# Reading an antibody interface, one mutant at a time

The target is a contact-dependent growth inhibition system immunity protein from Kitasatospora herbaricolor, possibly a single domain of it: MMEYLAASYFHQDYRLESDSPIGNLGRFLENEGAAAGQELLSEIQVILSCDMSESEIREIWIETYRSAYNPGVDGITNRKWMECMAAFLASHLDGL

The starting binder is an antibody Fv: VH: QVQLVESGGGVVQPGRSLRLSCAASGFTFSDYGMHWVRQAPGKGLEWVAVIYSVGGLTYYADSVKGRFTISRDNSKNTLYLQMNSLRAEDTAVYYCARNKYTLPSGGIYLDIWGQGTMVTVSS VL: DIQMTQSPSTLSASVGDRVTITCRASQSLSGPPAWYQQKPGKAPKLLIYKTSTLQSGVPLRFSGSGSGTEFTLTISSLQPDDFATYYCQQFLVTLTFGQGTKVEIK

The two are predicted to dock like this:
């Protein structure tokens, strides 16, 4: 699921899709539905539960899945970005 | 009627512990993320912590990390804040607040608030 | 973390005045903001979420607007019930509130 998120919602023109990276994640959840959101949250939780370095998480998000969004441009780590996505998904999937 | 009622506040010495409770009624408590927000006397609002239902996720403000623990008991419709190693700067009214359900294109918002409970940390 | 700066810190106004409060975020990363009203001795109350959506039961004289890093709360014709402190709030992993704007009677 994260590969699909990166390719479809965080492509080179992702800033045209929404006013913020969180807005792009919101569009993903709205368009793809709760089941996709749960799958994505589960994948993020696996990454966050592993003893990974910042460079390993960056490699996943930027190099492996080829996201055009670099969290560093917003002054945050790739770990913090994963945490941000998890919190957003949990908030909007509660009660579903 | 949707309601949140905090309790457990009081006067304690620095270095001591205190446990706050928030009793929820009028909604399905287990369906909502829950937050603690505090306000020092004469000051603005400061977010403290959240516990979500999905994934068992918790997050803390840097000012309380390692000292405070948020938890919930869904069978009792109750939110808790365990506050250890209390400091003078923790003196505040503590509010519990409900995470508003919004469409995925929204942010994170707090739609229902309790009345607050006062915690005073002084020697 | 997101830093939120409100202006002005204090605002004196008369009943019937148009009041505008500004909130600036340090970054455009976060989701759309909310506004809260707080009266002395009372809990905060959600007024506006998603930048411009009124919470149920909030009078139509309240409106929100903005994009990117700059957002505004407007009260089109100030009423006696509107003298309070107003906070903007945004999300990035954690929630961040602005410092607050106290609206006082002139």
């Amino acid at each position: 699921m994260m590969e699909y998120l990166a390719a479809s919602y965080f492509h080179q023109d992702y800033r045209l899709e929404s006013d913020s990276p969180i807005g792009n994640l919101g569009r993903f959840l709205e368009n793809e539905g709760a089941a996709a959101g749960q799958e994505l949250l589960s994948e993020i939780q696996v990454i966050l539960s592993c003893d990974m370095s910042e460079s390993e998480i960056r490699e996943i998000w930027i190099e492996t899945y080829r996201s055009a969004y670099n969290p560093g441009v917003d002054g945050i780590t790739n770990r913090k970005w994963m945490e941000c996505m998890a919190a957003f998904l949990a908030s909007h999937l509660d009660g579903l | 009627q949707v309601q949140l009622v905090e309790s457990g506040g009081g006067v304690v010495q620095p270095g001591r512990s205190l446990r706050l409770s928030c009793a929820a009624s009028g909604f399905t408590f287990s369906d909502y993320g829950m937050h603690w927000v505090r306000q020092a006397p004469g000051k603005g609002l400061e977010w403290v912590a959240v516990i979500y239902s999905v994934g068992g996720l918790t997050y803390y403000a840097d000012s309380v990390k390692g000292r405070f623990t948020i938890s919930r008991d869904n069978s009792k419709n109750t939110l808790y804040l365990q506050m250890n190693s209390l400091r003078a700067e923790d003196t505040a009214v503590y509010y519990c607040a409900r995470n508003k359900y919004t469409l995925p294109s929204g942010g994170i918002y707090l739609d229902i608030w309790g009345q607050g409970t006062m915690v005073t940390v002084s020697s | 973390d997101i830093q939120m700066t409100q202006s002005p810190s204090t605002l004196s106004a008369s009943v019937g005045d148009r009041v505008t409060i500004t909130c600036r975020a340090s970054q455009s990363l976060s989701g759309p903001p909310a506004w809260y009203q707080q009266k002395p001795g009372k809990a905060p109350k959600l007024l506006i979420y998603k930048t411009s959506t009124l919470q149920s039961g909030v009078p139509l004289r309240f409106s929100g607007s903005g994009s990117g890093t700059e957002f505004t709360l407007t009260i089109s014709s100030l009423q006696p019930d509107d003298f309070a402190t107003y906070y903007c709030q945004q999300f990035l992993v954690t929630l961040t509130f602005g410092q607050g704007t106290k609206v006082e009677i002139k």

The site is mostly helical and includes the target's tail, Asp94 to Leu96. VH reaches that tail and the helix before it, while VL lies against Pro21, Ile22 and the stretch from Asp74 to Phe88. Binder residues are marked VH or VL and numbered sequentially along each chain; unmarked residues are the target's.

All structures and binding effects here are computed estimates, and only experiments could confirm them. Each mutant is built from and compared with the incumbent, the best design so far.

## Around the target's C-terminus

Q: What does VH Tyr52Asp + Tyr101Thr do?

A: The pair is computed to be strongly unfavorable, and no reliable pose emerges. VH Tyr52 rests on Ala87, Ala90 and Ser91 in the incumbent, and VH Tyr101 on Leu96. Small polar groups probably cannot cover those surfaces, though neither substitution can be blamed alone.

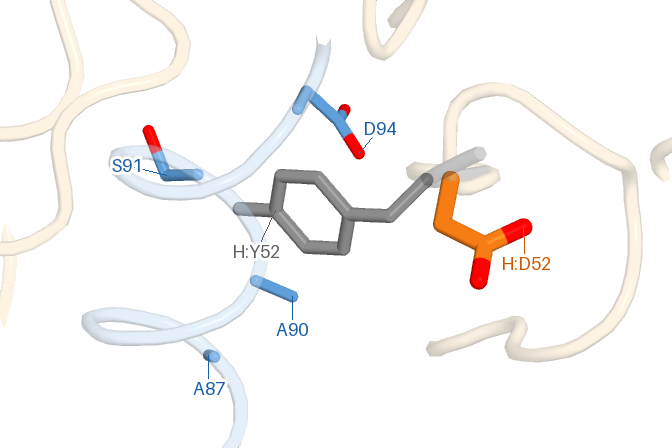
VH Tyr52Asp, overlaid on the earlier pose near Ala87, Ala90, Ser91 and Asp94, with the old side chain gray, the new one orange and the target's residues blue. In every panel, a dashed line is a polar contact in that particular model; the text follows the consensus of the predictions, so the two can differ.

Q: How does VH Asp31Arg fare?

A: It is computed to be favorable and becomes the incumbent. The backbone hydrogen bond with Gly95 persists, and the arginine adds one to the backbone of Leu96. VH Ser53 also gains a bond to Asp94. A positive side chain plausibly suits this acidic tail better than a negative one.

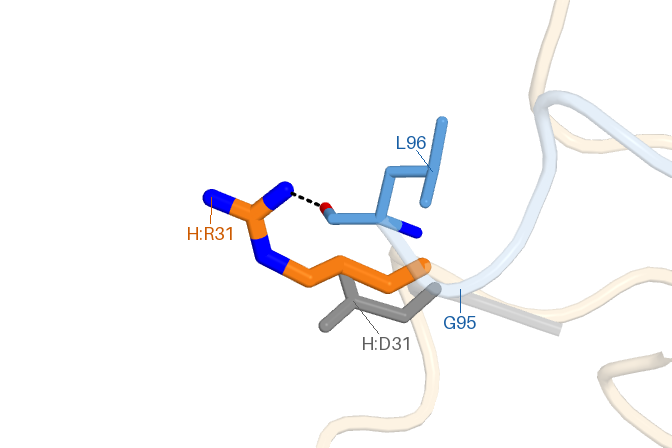
VH Asp31Arg beside Gly95 and Leu96.

## Along the helices and tail

Q: What happens with VH Leu57His?

A: The computed effect is strongly unfavorable, with no dependable binding mode. The leucine lies against Gln45 and Ala86, where a flat, polar ring may fit less well than a branched aliphatic group.

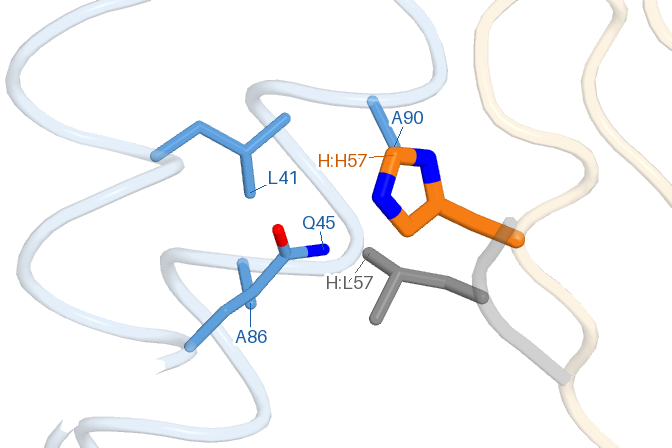
VH Leu57His near Leu41, Gln45, Ala86 and Ala90.

Q: And VH Gly106Phe?

A: This too is computed to be highly unfavorable, leaving the pose uncertain. The glycine's backbone hydrogen-bonds to His92. A bulky ring could crowd that approach or prevent a turn that needs glycine's flexibility.

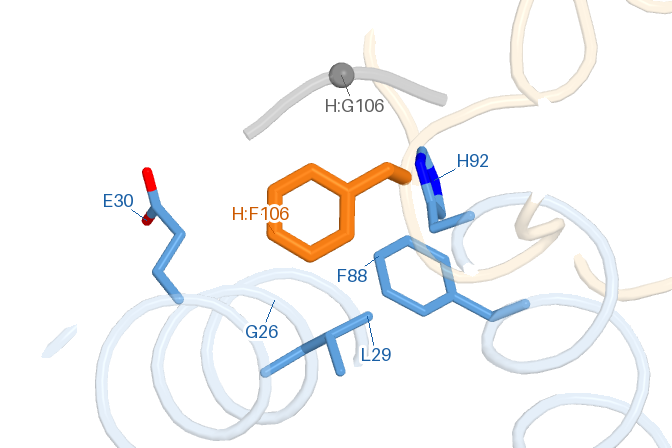
VH Gly106Phe, overlaid on the earlier pose near Leu29, Glu30, Phe88 and His92.

Q: What comes of VH Ser53Asn?

A: It is computed to be unfavorable. Serine bonds to Asp94 through both backbone and side chain, whereas asparagine keeps only the backbone bond. VH Arg31 also loses its bond to Leu96. The short hydroxyl seems better placed than the longer amide.

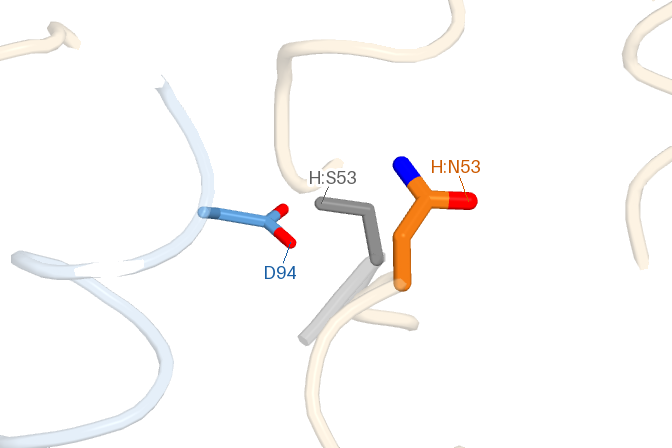
VH Ser53Asn beside Asp94.

Q: What is the effect of VH Ile108Val?

A: The mutant is computed to be strongly unfavorable and cannot be placed reliably on the target. Isoleucine packs against Ser91. Valine is just one carbon smaller, which suggests that reach matters here.

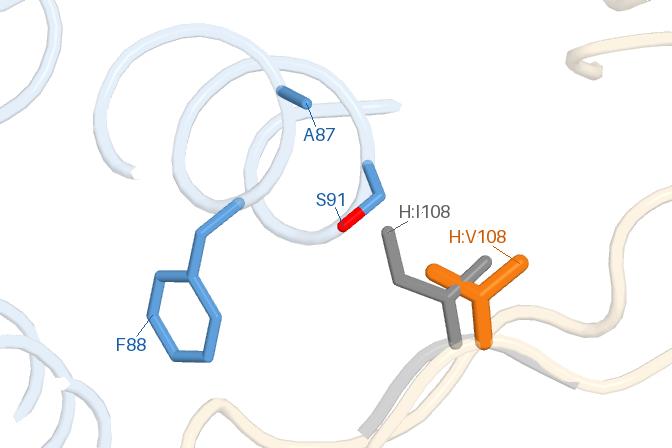
VH Ile108Val near Ala87, Phe88 and Ser91.

Q: How does VH Leu103Phe + Pro104Met compare?

A: Together they are computed to be unfavorable. VH residue 103 trades a backbone bond to His92 for packing on Ala34. The proline touches Gly26, Leu29 and Glu30, but methionine keeps only Glu30. VH Thr102 also loses its backbone bond to His92, so one or both substitutions may reshape CDR-H3.

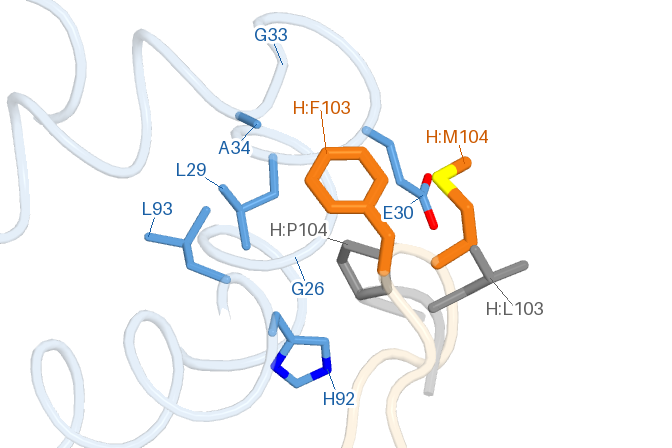
VH Leu103Phe + Pro104Met near Gly26, Leu29, Glu30, Ala34 and His92.

Q: What about VH Tyr32Lys + Val54His?

A: The outcome is computed to be highly unfavorable. VH residue 32 only grazes the tail either way. Histidine keeps the valine's backbone bond to Asp94 but loses its packing on Leu93 and Asp94, and neighboring contacts with Gln45 disappear. Lost hydrophobic fit is a plausible cause, though the substitutions are not tested separately.

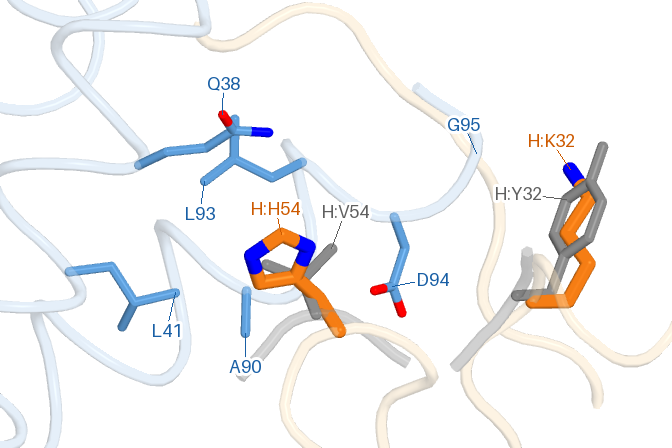
VH Tyr32Lys + Val54His near Leu93, Asp94 and Gly95.

Q: What follows from VH Gly55Arg + Ser105Tyr?

A: This pair is computed to be favorable and takes over as incumbent. Glycine offers only a backbone bond to Gln45; arginine hydrogen-bonds to Gln38, Ser42 and Gln45 and lies along Leu41. Serine merely brushes Glu30, while tyrosine packs against Leu29, Glu30 and His92. Both appear to reach unused surface, and either or both could supply the gain.

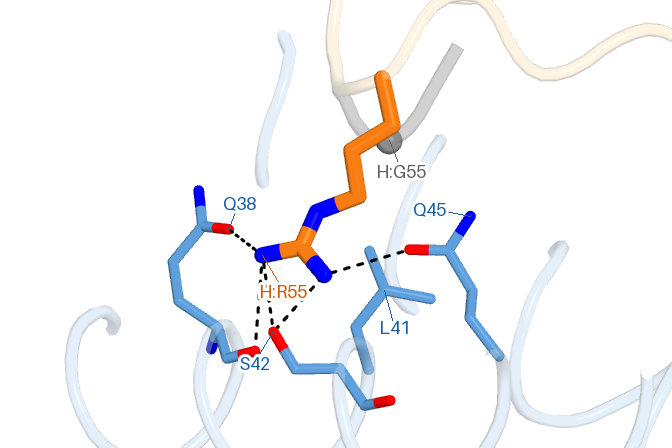
VH Gly55Arg with Gln38, Leu41, Ser42 and Gln45.

Q: How does VH Ile108Val behave in this new background?

A: Again it is computed to be strongly unfavorable. Valine scarcely reaches Ser91, and VH Tyr105 loses its packing on Leu29, Glu30 and His92. The isoleucine may help support the surrounding loop.

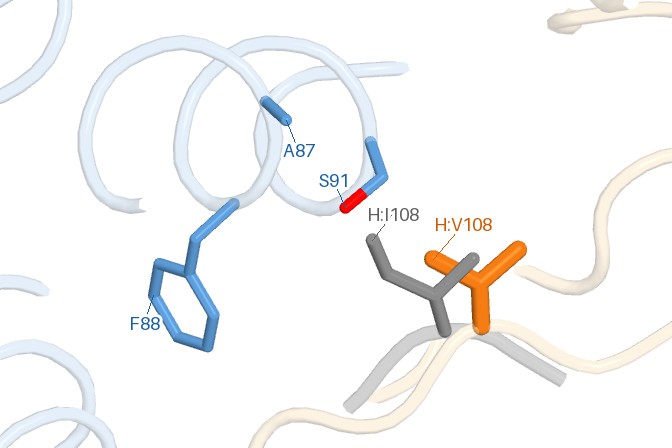
VH Ile108Val in the new background, near Ala87, Phe88 and Ser91.

Q: What does VH Tyr52Arg bring?

A: A strongly unfavorable change is computed, with no trustworthy pose. The tyrosine now covers Ala90, Ser91 and Asp94. Arginine could in principle pair with Asp94, but it probably cannot replace the ring's broad packing.

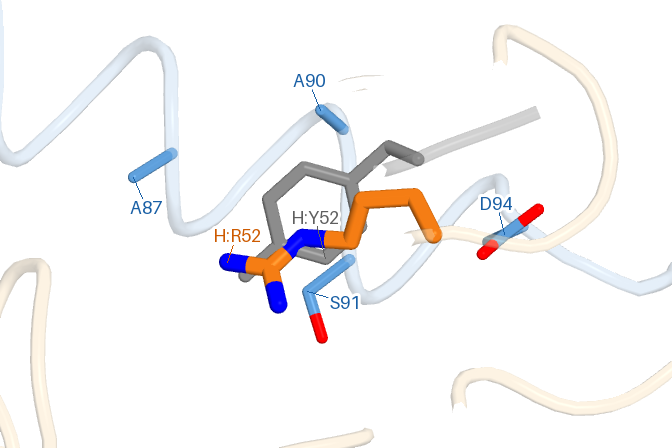
VH Tyr52Arg near Ala87, Ala90, Ser91 and Asp94.

## Beside Ser20 and Ile22

Q: What does adding a methyl group through VL Gly31Ala do?

A: It is computed to be highly unfavorable. Glycine lightly touches Ser20 and Ile22, alanine only Ile22, and VL Phe91 shifts from Ile22 toward Cys84 and Ala87. These modest changes do not explain so large an effect; the loop may need glycine's backbone freedom.

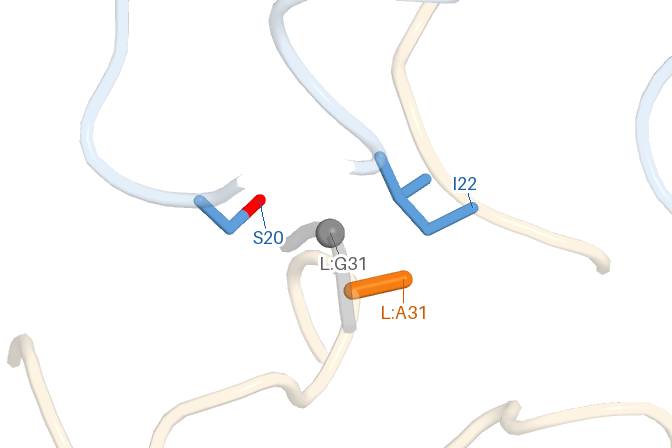
VL Gly31Ala beside Ser20 and Ile22.

## CDR-H2 and CDR-H3

Q: How does VH Leu57Tyr turn out?

A: The substitution is computed to be strongly unfavorable, and the complex has no well-defined pose. In this incumbent, leucine makes only glancing contact with Leu41, Gln45, Ala86 and Ala90. As with histidine, the space may not accept a rigid ring.

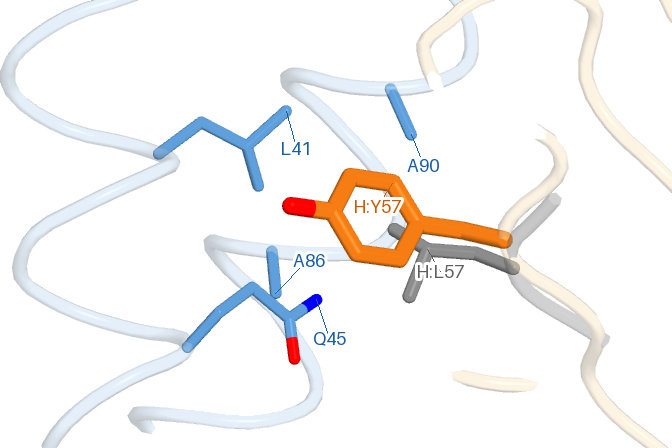
VH Leu57Tyr near Leu41, Gln45, Ala86 and Ala90.

Q: What results from VH Tyr105Phe?

A: Removing the hydroxyl is computed to be unfavorable. The ring still packs on Leu29, Glu30 and His92, while VH Ser53 loses a bond to Asp94 and VH Arg55 its packing on Gln45. The hydroxyl has no identified target partner, so local contacts leave the preference unexplained.

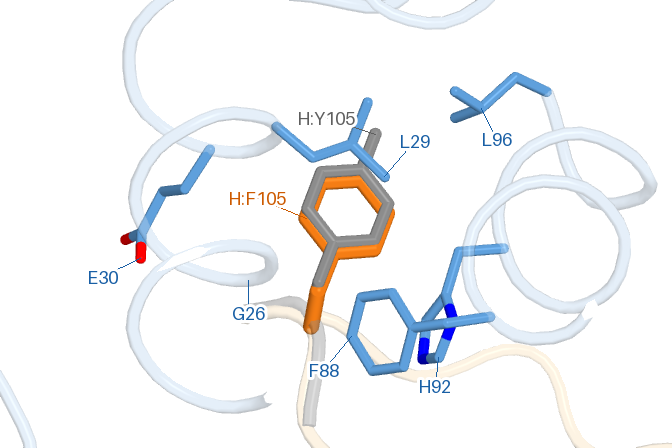
VH Tyr105Phe near Leu29, Glu30, Phe88 and His92.

Q: What is the effect of VH Lys100Ser?

A: It is computed to be favorable, making this mutant the incumbent. Neither residue contacts the target steadily. Next door, VH Tyr101 gains packing and a backbone-directed hydrogen bond with His92, and VH Leu57 settles onto Ala90, although a few other contacts are lost. The benefit is probably indirect, through loop shape.

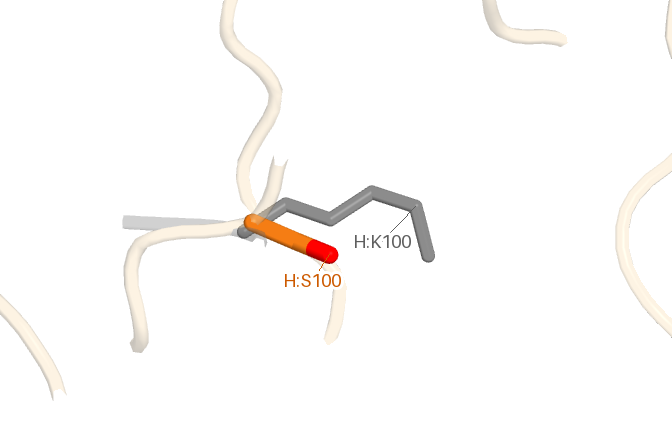
VH Lys100Ser, with no target residue near enough to draw.

Q: And VH Tyr52Asn?

A: This mutant is computed to be strongly unfavorable. Asparagine retains Ala90 but gives up Ser91 and Asp94, and VH Arg55 loses its bonds to Gln38. Acidic, basic and neutral replacements have all fared poorly here, the acidic one within a pair, which points to a need for the aromatic ring.

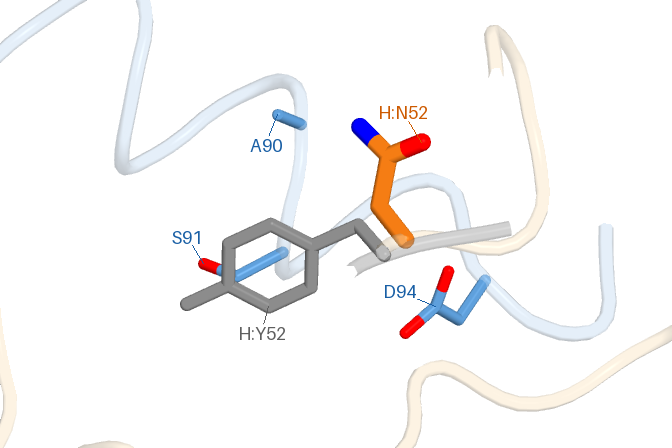
VH Tyr52Asn near Ala90, Ser91 and Asp94.

## What the target wants

The best design carries VH Asp31Arg + Gly55Arg + Lys100Ser + Ser105Tyr. It is computed to be much more favorable than the start, with a confidently predicted interface: VH: QVQLVESGGGVVQPGRSLRLSCAASGFTFSRYGMHWVRQAPGKGLEWVAVIYSVRGLTYYADSVKGRFTISRDNSKNTLYLQMNSLRAEDTAVYYCARNSYTLPYGGIYLDIWGQGTMVTVSS VL: DIQMTQSPSTLSASVGDRVTITCRASQSLSGPPAWYQQKPGKAPKLLIYKTSTLQSGVPLRFSGSGSGTEFTLTISSLQPDDFATYYCQQFLVTLTFGQGTKVEIK

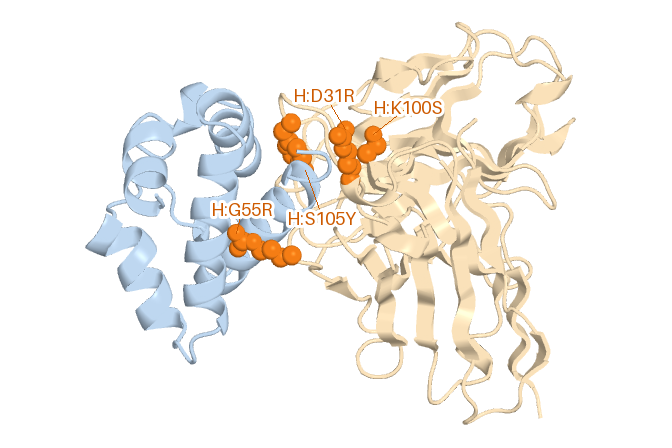
The final complex, with the target pale blue, the binder pale orange and the side chains that differ from the start as orange spheres.

The predictions favor close packing along the helix from Ala87 to Leu93, using aromatic VH Tyr52 and aliphatic VH Val54, VH Leu57 and VH Ile108. Hydrophobic VL Leu29, VL Phe91, VL Leu92 and VL Val93 extend the modelled interface, though they go untested.

At the acidic tail, the predictions favor VH Arg31 and the short hydroxyl of VH Ser53. They also favor, as a pair, long hydrogen-bonding VH Arg55 along Gln38 to Gln45 and VH Tyr105, which ends up against Ile22, Gly23, Phe88 and His92. Away from the target, serine is preferred to lysine at VH 100.

They argue against losing the ring at VH 52, adding one at VH 57, shortening VH Ile108, removing the hydroxyl of VH Tyr105, and giving side chains to VH Gly106 or VL Gly31.